Mutating an antibody against the strands of a DUF1488 protein

The surface this antibody covers is a stretch of beta strands and adjoining loops on a DUF1488 domain-containing protein from Burkholderiaceae. The binder is an Fv, the paired variable domains VH and VL. Every structure and verdict on binding here is a prediction from a modeled interface, with nothing measured.

The target sequence: MAFKQTKGNVTVEACVFPAPGHMFKGALRVTTTRQDRQIQQVTGRGCGRPMRDCAAALALAEAEARRMLGV

The starting antibody: VH: QVQLKESGPGLVAPSQSLSITCTVSGFSLTSYDVNWIRQPPGKGLEWLGMISSGGITDYNSALKSRLSITKDNSKSQVFLKMNSLQTDDTARYYCARRADYDTLENGFGYWGQGTLVTVSA VL: DIQMTQTTSSLSASLGDRVTISCRASHDIGGALNWYQQKPDGTLKLLIYYADILHSGVPSRFSGSGSGTDYSLTISNLEQEDVATYFCQQFKSYPFTFGGGTKLEIK

Backbone model:
């Protein structure tokens, strides 16, 4: 499993998924929890260009996730 | 307004080839990939393959030897060709647009209405 | 290939009910799962992407959940327009594969 951490009311998970040409694209899944953890908002966004190396694509996403959380 | 519309032959004899055209509007084929999915009558959905914004193709391995997907960016058309048709290739054929790679929206957000192709002698 | 299984092929429920449709992947897909609605006329719509994110314009009575290999679509306060067949689909790896579908009918 990739990086997934929570700081305050925000959880960021680093993800990777396939792209055309046997490439891989990193992405972030960002969950914001409000009002005693009763309401969650989930958003996503891509990180960088598609890459042939899956580990490299994931590493970019993990670095961005850490940056977003200040860790 | 994003739209996709499939146009195909309707009825095809066994052993012949299928050609279906997906005509798109409201977006550029240089910015999005297009996928092909089929559904035999009363059955589930089967992903056939795709062509990327850059022209890279990928196919369902079970059908790869019979499939060819091409496109013409300037005409906003994507073409599906399938050879050696048999009666079990009877299905409704759909083209669909996948979201771009900058979001988690990797689903097929926009579908054509589908075109029925019947393979019968 | 990753196989997607929807064990329930059809279910029947009453207006206002809460229904849950299950989907299982043969491999861990890390939430890389979408849900689609197919109306009786064959029209397909994306409902939920990446396990639990609601697609634009989809009523909030639809929700998704799950992780790993086990996923669910829940429809609360069932309405007549929800008569449809529901498919899950994984996007973890090519080829993308769909569950067999679950047909929902209103009593």
């Amino acid at each position: 499993m990739a990086f997934k951490q929570t700081k305050g009311n925000v959880t960021v998970e680093a993800c990777v998924f396939p792209a055309p040409g046997h490439m891989f694209k990193g992405a972030l899944r960002v969950t914001t929890t409000r009002q005693d953890r009763q309401i969650q908002q989930v958003t996503g966004r891509g990180c960088g260009r598609p890459m042939r190396d899956c580990a490299a694509a994931l590493a970019l996403a993990e670095a961005e996730a850490r940056r977003m959380l200040g860790v | 307004q994003v739209q996709l519309k499939e146009s195909g032959p309707g009825l095809v004899a066994p052993s012949q080839s299928l050609s279906i055209t997906c005509t798109v509007s409201g977006f550029s084929l240089t910015s999005y990939d297009v996928n092909w999915i089929r559904q035999p009558p009363g059955k589930g959905l089967e992903w056939l393959g795709m062509i990327s914004s850059g022209g890279i193709t990928d196919y369902n391995s079970a059908l790869k030897s019979r499939l060819s997907i091409t496109k013409d960016n300037s005409k906003s058309q994507v073409f599906l060709k399938m050879n050696s048709l048999q009666t079990d290739d009877t299905a409704r054929y759909y083209c669909a647009r996948r979201a771009d790679y900058d979001t988690l929206e990797n689903g097929f957000g926009y579908w054509g209405q589908g075109t029925l192709v019947t393979v019968s002698a | 290939d990753i196989q997607m299984t929807q064990t329930t092929s059809s279910l029947s429920a009453s207006l206002g009910d809460r229904v849950t449709i299950s989907c299982r992947a043969s491999h861990d897909i890390g939430g890389a799962l979408n849900w689609y609605q197919q109306k009786p006329d064959g029209t397909l719509k994306l409902l939920i992407y990446y396990a639990d994110i609601l697609h634009s314009g989809v009523p909030s009575r639809f929700s998704g959940s799950g992780s790993g290999t086990d996923y669910s679509l829940t429809i609360s306060n069932l309405e007549q327009e929800d008569v449809a067949t529901y498919f899950c689909q994984q996007f973890k790896s090519y080829p993308f594969t769909f569950g067999g579908g679950t047909k929902l009918e209103i009593k």

Residues are numbered sequentially along each chain, without an antibody numbering scheme. Each round mutates the parent sequence, meaning the best design so far, and is judged against it.

Round 1 tries VH Leu104Asn in the CDR-H3 loop, which is predicted to be damaging. A hydrophobic side chain gives way to a polar amide of similar size. Neither version settles into a reliable position on the target, so contacts cannot explain the difference. The leucine stays.

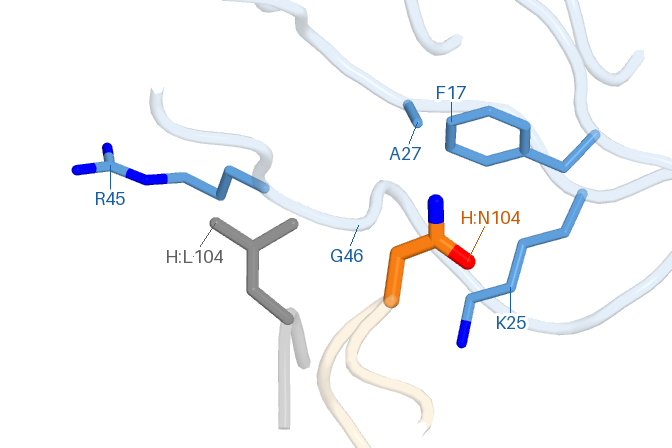
VH Leu104Asn near target Phe17, Lys25 and Ala27, with the old side chain in gray, the new one in orange and target residues in blue. Dashes in these pictures mark polar contacts in a single prediction; the discussion ignores those that don't recur across predictions.

Round 2 makes VL Asp52Leu in CDR-L2, and this is predicted to be advantageous. The antibody now has a well-defined placement, with the leucine resting against target Arg29 and Val42. Valine and the hydrocarbon stem of arginine both offer nonpolar surface, which leucine can probably cover without the cost of stripping water from a charged aspartate. This variant becomes the parent sequence.

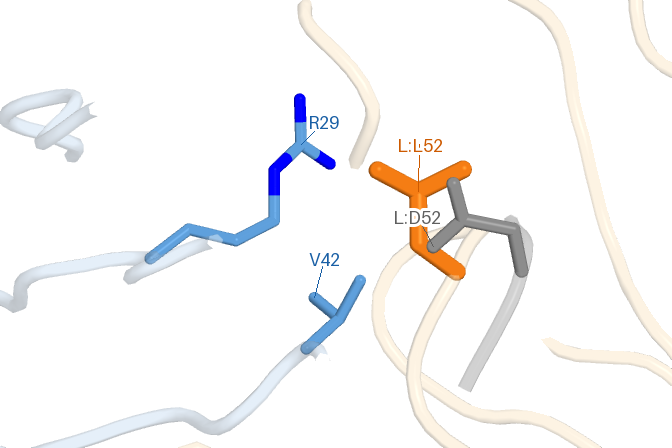
VL Asp52Leu beside target Arg29 and Val42.

Round 3 combines VH Asp33Pro, VH Asp102Thr and VL Gly31Trp, a set predicted to be severely damaging. The original residues only graze target Pro20, Gly46 and Arg29, respectively, and the variant has no dependable placement. Proline may strain its loop or tryptophan may crowd its neighbors, but the effects cannot be separated.

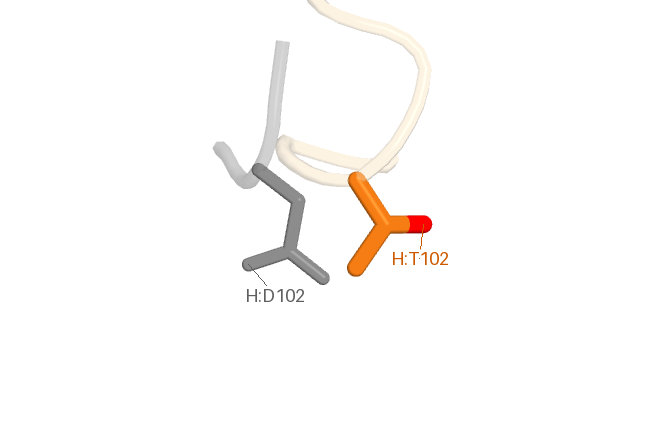
VH Asp102Thr overlaid on the parent's pose, with no target residue close enough to draw.

In round 4, VH Asp102Asn, VH Asn106Gly and VL Lys92His are together predicted to be damaging. In the parent, VH Asn106 lies against target Phe17, while VH Asp102 and VL Lys92 brush target Gly46 and Pro18. Glycine removes the side chain next to the phenylalanine ring, which may contribute, although the new complex is too uncertain to show it.

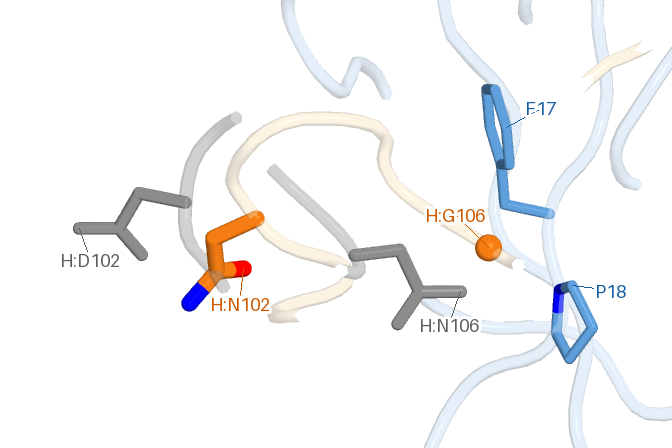
VH Asp102Asn and Asn106Gly with target Phe17 and Pro18.

Round 5 tests VH Gly109Leu, also predicted to be damaging. This CDR-H3 glycine has no consistent contact with the target, and the variant cannot be placed reliably. Contacts offer no explanation, though the loop may need glycine's small size or flexibility.

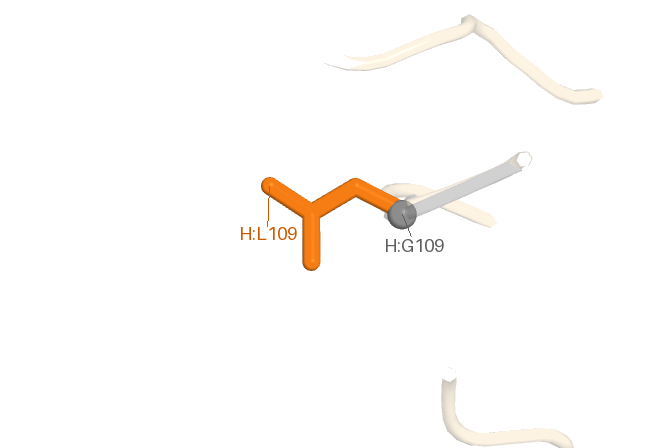
VH Gly109Leu overlaid on the parent's pose, with no target residue within drawing range.

VH Asp58Gln, in round 6, is predicted to be strongly damaging. The CDR-H2 aspartate makes only glancing contact with target Gly21 and His22, yet the longer, neutral glutamine leaves the antibody without a clear placement. A short acidic group may suit the histidine's surroundings more than such light contact suggests.

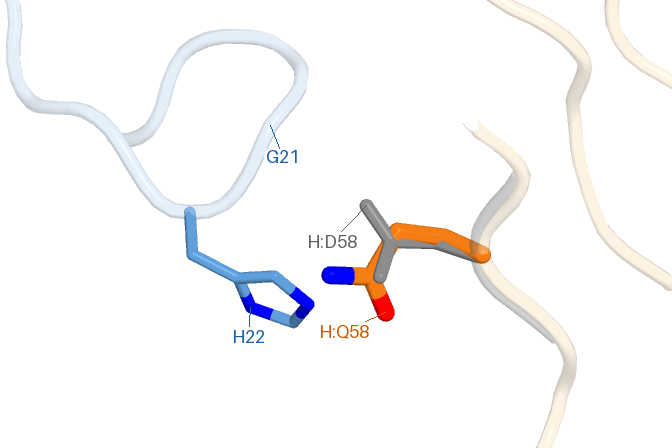
VH Asp58Gln near target Gly21 and His22.

Round 7 brings VL Ile53Val, which is predicted to be damaging. The CDR-L2 isoleucine sits against target Val42 and Thr43 on a strand. Valine is one carbon smaller and may fill that space less well, but its own contacts are unresolved. The parent sequence still carries only VL Asp52Leu.

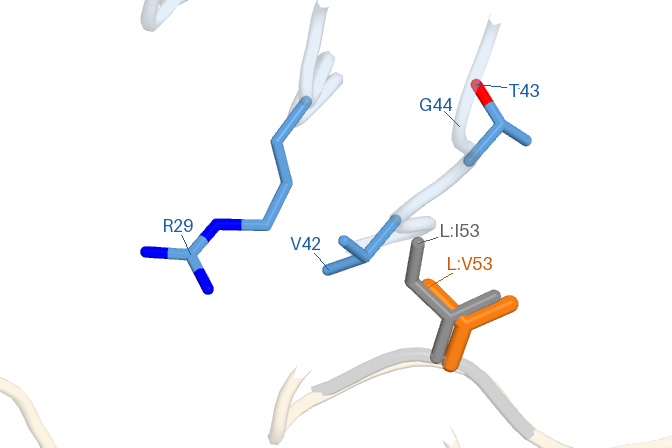
VL Ile53Val with target Arg29, Val42, Thr43 and Gly44.

Round 8 combines VH Ile56Val, VH Thr103Asp and VL Phe91Tyr, and the result is predicted to be highly advantageous. Where VH Thr103 only skims target Phe17 and Gly46, the aspartate lies against target Lys25 and forms a salt bridge, a pairing of opposite charges. VH position 56 moves from target Gly21 to His22, and VL Tyr91 keeps an aromatic ring against target Phe17.

The whole antibody also shifts. VH Asp33 gains a hydrogen bond to the backbone of target Gly21, VH Met50 and Ser52 leave target Pro20 for His22 and Gly21, and VH Leu104 comes off target Phe17. The salt bridge is a plausible contributor, but this round alone cannot assign credit. All three mutations enter the parent sequence.

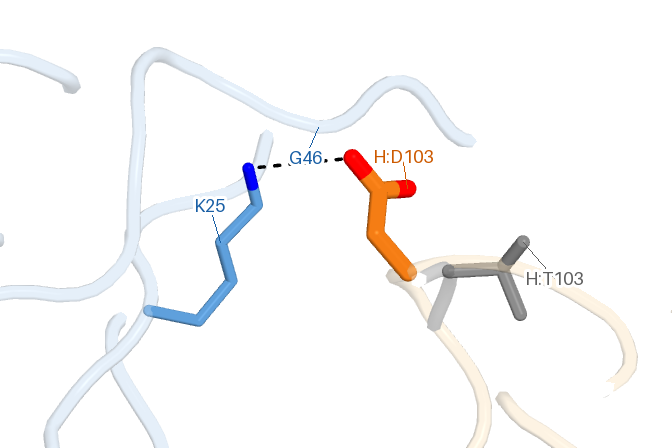
VH Thr103Asp with target Lys25 and Gly46.

Round 9 joins VH Asp103Val to the reversions VL Leu52Asp and VL Tyr91Phe, and is predicted to be severely damaging. In the parent these positions meet target Lys25, Val42 and Phe17, respectively, while the variant has no trustworthy pose. Valine cannot form the salt bridge, and the restored aspartate puts a charge at a nonpolar contact, so either could be involved.

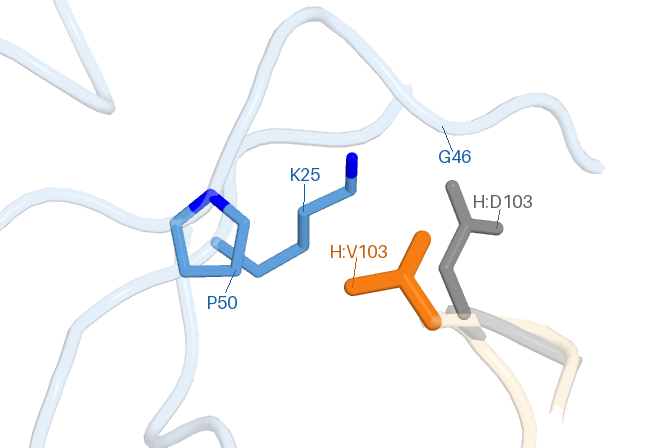
VH Asp103Val near target Lys25, Gly46 and Pro50.

Round 10 makes the reversion VH Asp103Thr alone, which is predicted to be strongly damaging. The salt bridge to target Lys25 disappears, and threonine merely grazes target Gly44. The antibody shifts, gaining contacts at target Ala27, Arg29 and Thr43 but losing those that VH Asp33, Met50 and Ser52 make with target Gly21 and His22. This isolates the aspartate as important in this parent, perhaps because its charge pairing helps orient VH.

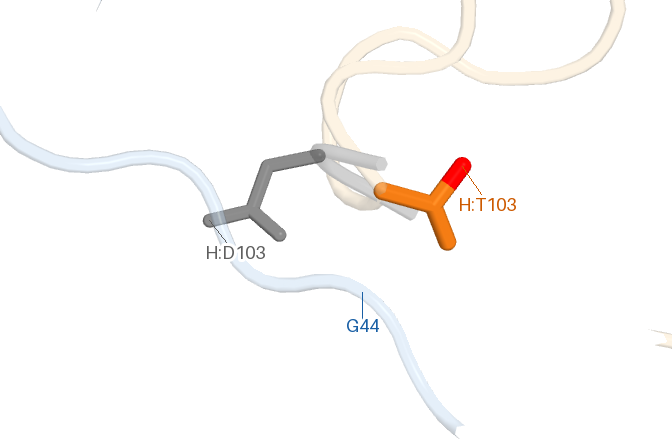
VH Asp103Thr beside target Gly44.

In round 11, VH Asp103Glu is likewise predicted to be highly damaging. Glutamate keeps the negative charge and adds a carbon, yet the arrangement with the bridge to target Lys25 gives way to an uncertain one. Taken with valine and threonine, this suggests that the position needs both the charge and the short reach of aspartate, which is retained.

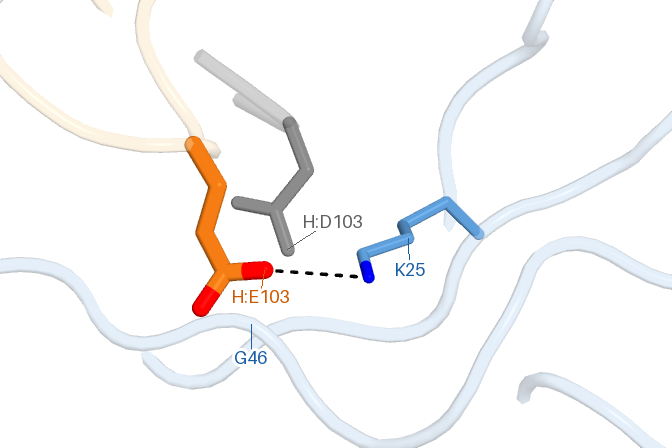
VH Asp103Glu with target Lys25 and Gly46.

Round 12 introduces VL Gly30Trp in CDR-L1, a mutation predicted to be advantageous. Glycine scarcely reaches target Glu13, Cys15 and Arg29. Tryptophan lies across all of these as well as target Ala14, Phe17, Leu28 and Val42. Its broad, flat ring probably helps by burying surface across neighboring strands.

The pose adjusts again, bringing VH Asp58 against target His22 and VH Leu104 against target Phe17 and Lys25. VH Asp33 leaves target Pro20, and VH Asp103 loses its contact and salt bridge with target Lys25. An interaction that seems important in one pose can thus be traded away in a better one. The tryptophan joins the parent sequence.

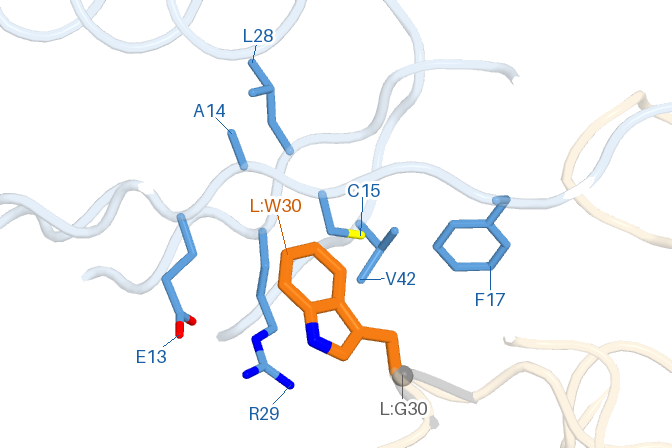
VL Gly30Trp with target Glu13, Ala14, Cys15, Phe17, Leu28, Arg29 and Val42.

Round 13 tries VH Asp33Asn, VH Ser52Asn and VL Trp30Tyr, together predicted to be severely damaging. Both original VH residues engage target Gly21, the aspartate by a hydrogen bond to its backbone, while the tryptophan covers the strands. The variant has no reliable placement. Disturbing both regions at once may be too much, and no single mutation can be blamed.

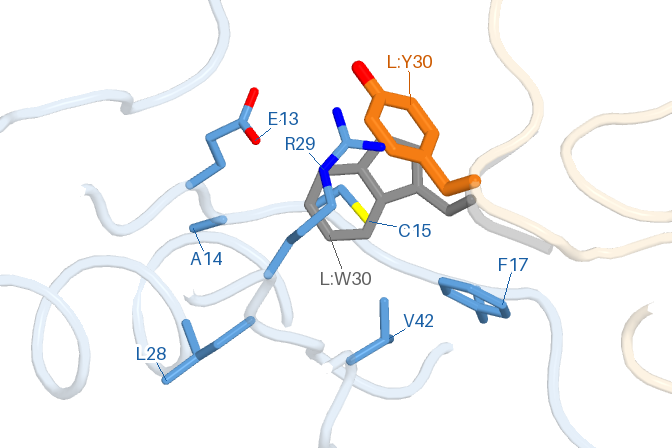
VL Trp30Tyr among target residues including Cys15, Phe17, Arg29 and Val42.

VH Asn106Lys, in round 14, is predicted to be strongly damaging. Neither side chain holds a steady contact with the target, so the effect appears indirect. VH Asp33, Met50 and Ser52 move onto target Pro20, giving up the hydrogen bond and packing at target Gly21 and His22. Round 10 loses the same interactions, which suggests that this hold on the target matters.

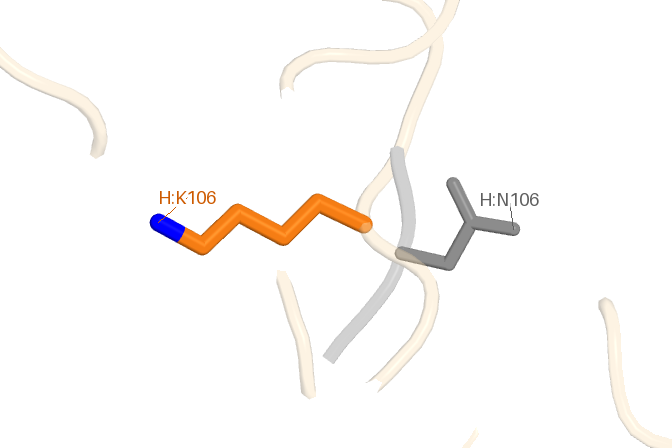
VH Asn106Lys, with no target residue near enough to draw.

Round 15 tests VL Trp30Met, and it is predicted to be damaging. Methionine still reaches target Glu13, Cys15 and Arg29, but misses Ala14, Phe17, Leu28 and Val42. VL Tyr50 picks up target Val42, while VL Tyr91 loses target Phe17 and VL Lys92 loses target Cys15. A slim, flexible hydrophobic chain apparently cannot stand in for the wide ring.

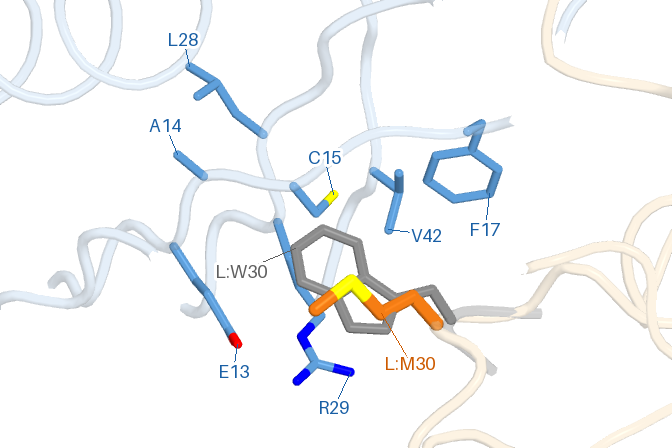
VL Trp30Met among target residues including Glu13, Cys15, Phe17 and Arg29.

Round 16 combines VL Trp30Gly, Ala32His and Lys92Phe, a set predicted to be severely damaging. In the parent, VL Trp30 spans the strands and VL Ala32 touches target Phe17. VL Lys92 lies along target Cys15 and Phe17 and hydrogen bonds to the backbone of target Val16. Removing the tryptophan while adding rings nearby plausibly spoils this fit, but the variant's pose is too uncertain to tell.

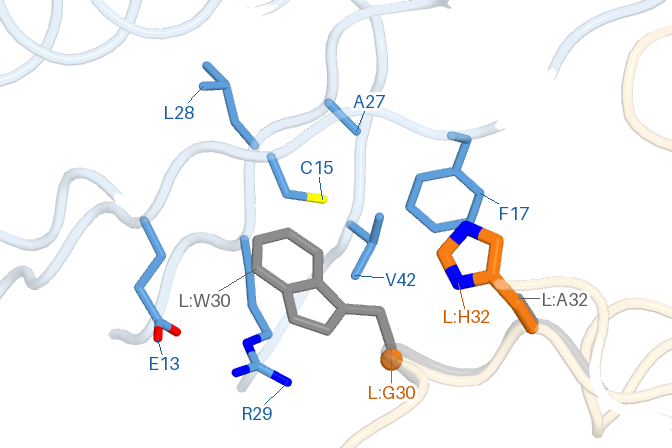
VL Trp30Gly and Ala32His near target residues including Cys15, Phe17, Ala27 and Arg29.

The best design overall is the one from round 12, with a confidently modeled interface and predicted binding far better than that of the start. It carries VH Ile56Val and Thr103Asp, together with VL Gly30Trp, Asp52Leu and Phe91Tyr.

Its sequence: VH: QVQLKESGPGLVAPSQSLSITCTVSGFSLTSYDVNWIRQPPGKGLEWLGMISSGGVTDYNSALKSRLSITKDNSKSQVFLKMNSLQTDDTARYYCARRADYDDLENGFGYWGQGTLVTVSA VL: DIQMTQTTSSLSASLGDRVTISCRASHDIWGALNWYQQKPDGTLKLLIYYALILHSGVPSRFSGSGSGTDYSLTISNLEQEDVATYFCQQYKSYPFTFGGGTKLEIK

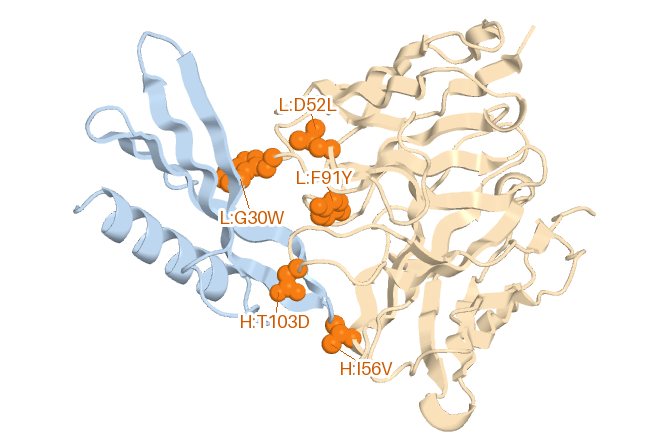
The whole final complex, with the target in pale blue, the antibody in pale orange and side chains that differ from the start as orange spheres.

On this target, the predictions favor broad coverage of the strands around Cys15, Phe17 and Arg29, best supplied by tryptophan at VL 30. Target Phe17 is further enclosed by small VL Ala32, aromatic VL Tyr91, long VL Lys92 and hydrophobic VH Leu104. Nearby, acidic VL Asp28 pairs with target Arg29, and the rings of VL Tyr94 and Phe96 cover target Pro18, though these last positions are untested.

At target Gly21 and His22, the models favor short acidic hydrogen bond partners at VH 33 and 58, supported by packing from VH Met50, Ser52 and Val56, with VH Arg98 against target Pro20. Leucine at VL 52 and aspartate at VH 103 are favored where tested, although neither is among the final contacts.

The predictions argue against shrinking VL 30 or 53, putting glutamine at VH 58, and placing lysine at VH 106 or leucine at VH 109. They also warn against assuming that a conservative swap is safe, since even glutamate for aspartate at VH 103 is predicted to cost a great deal.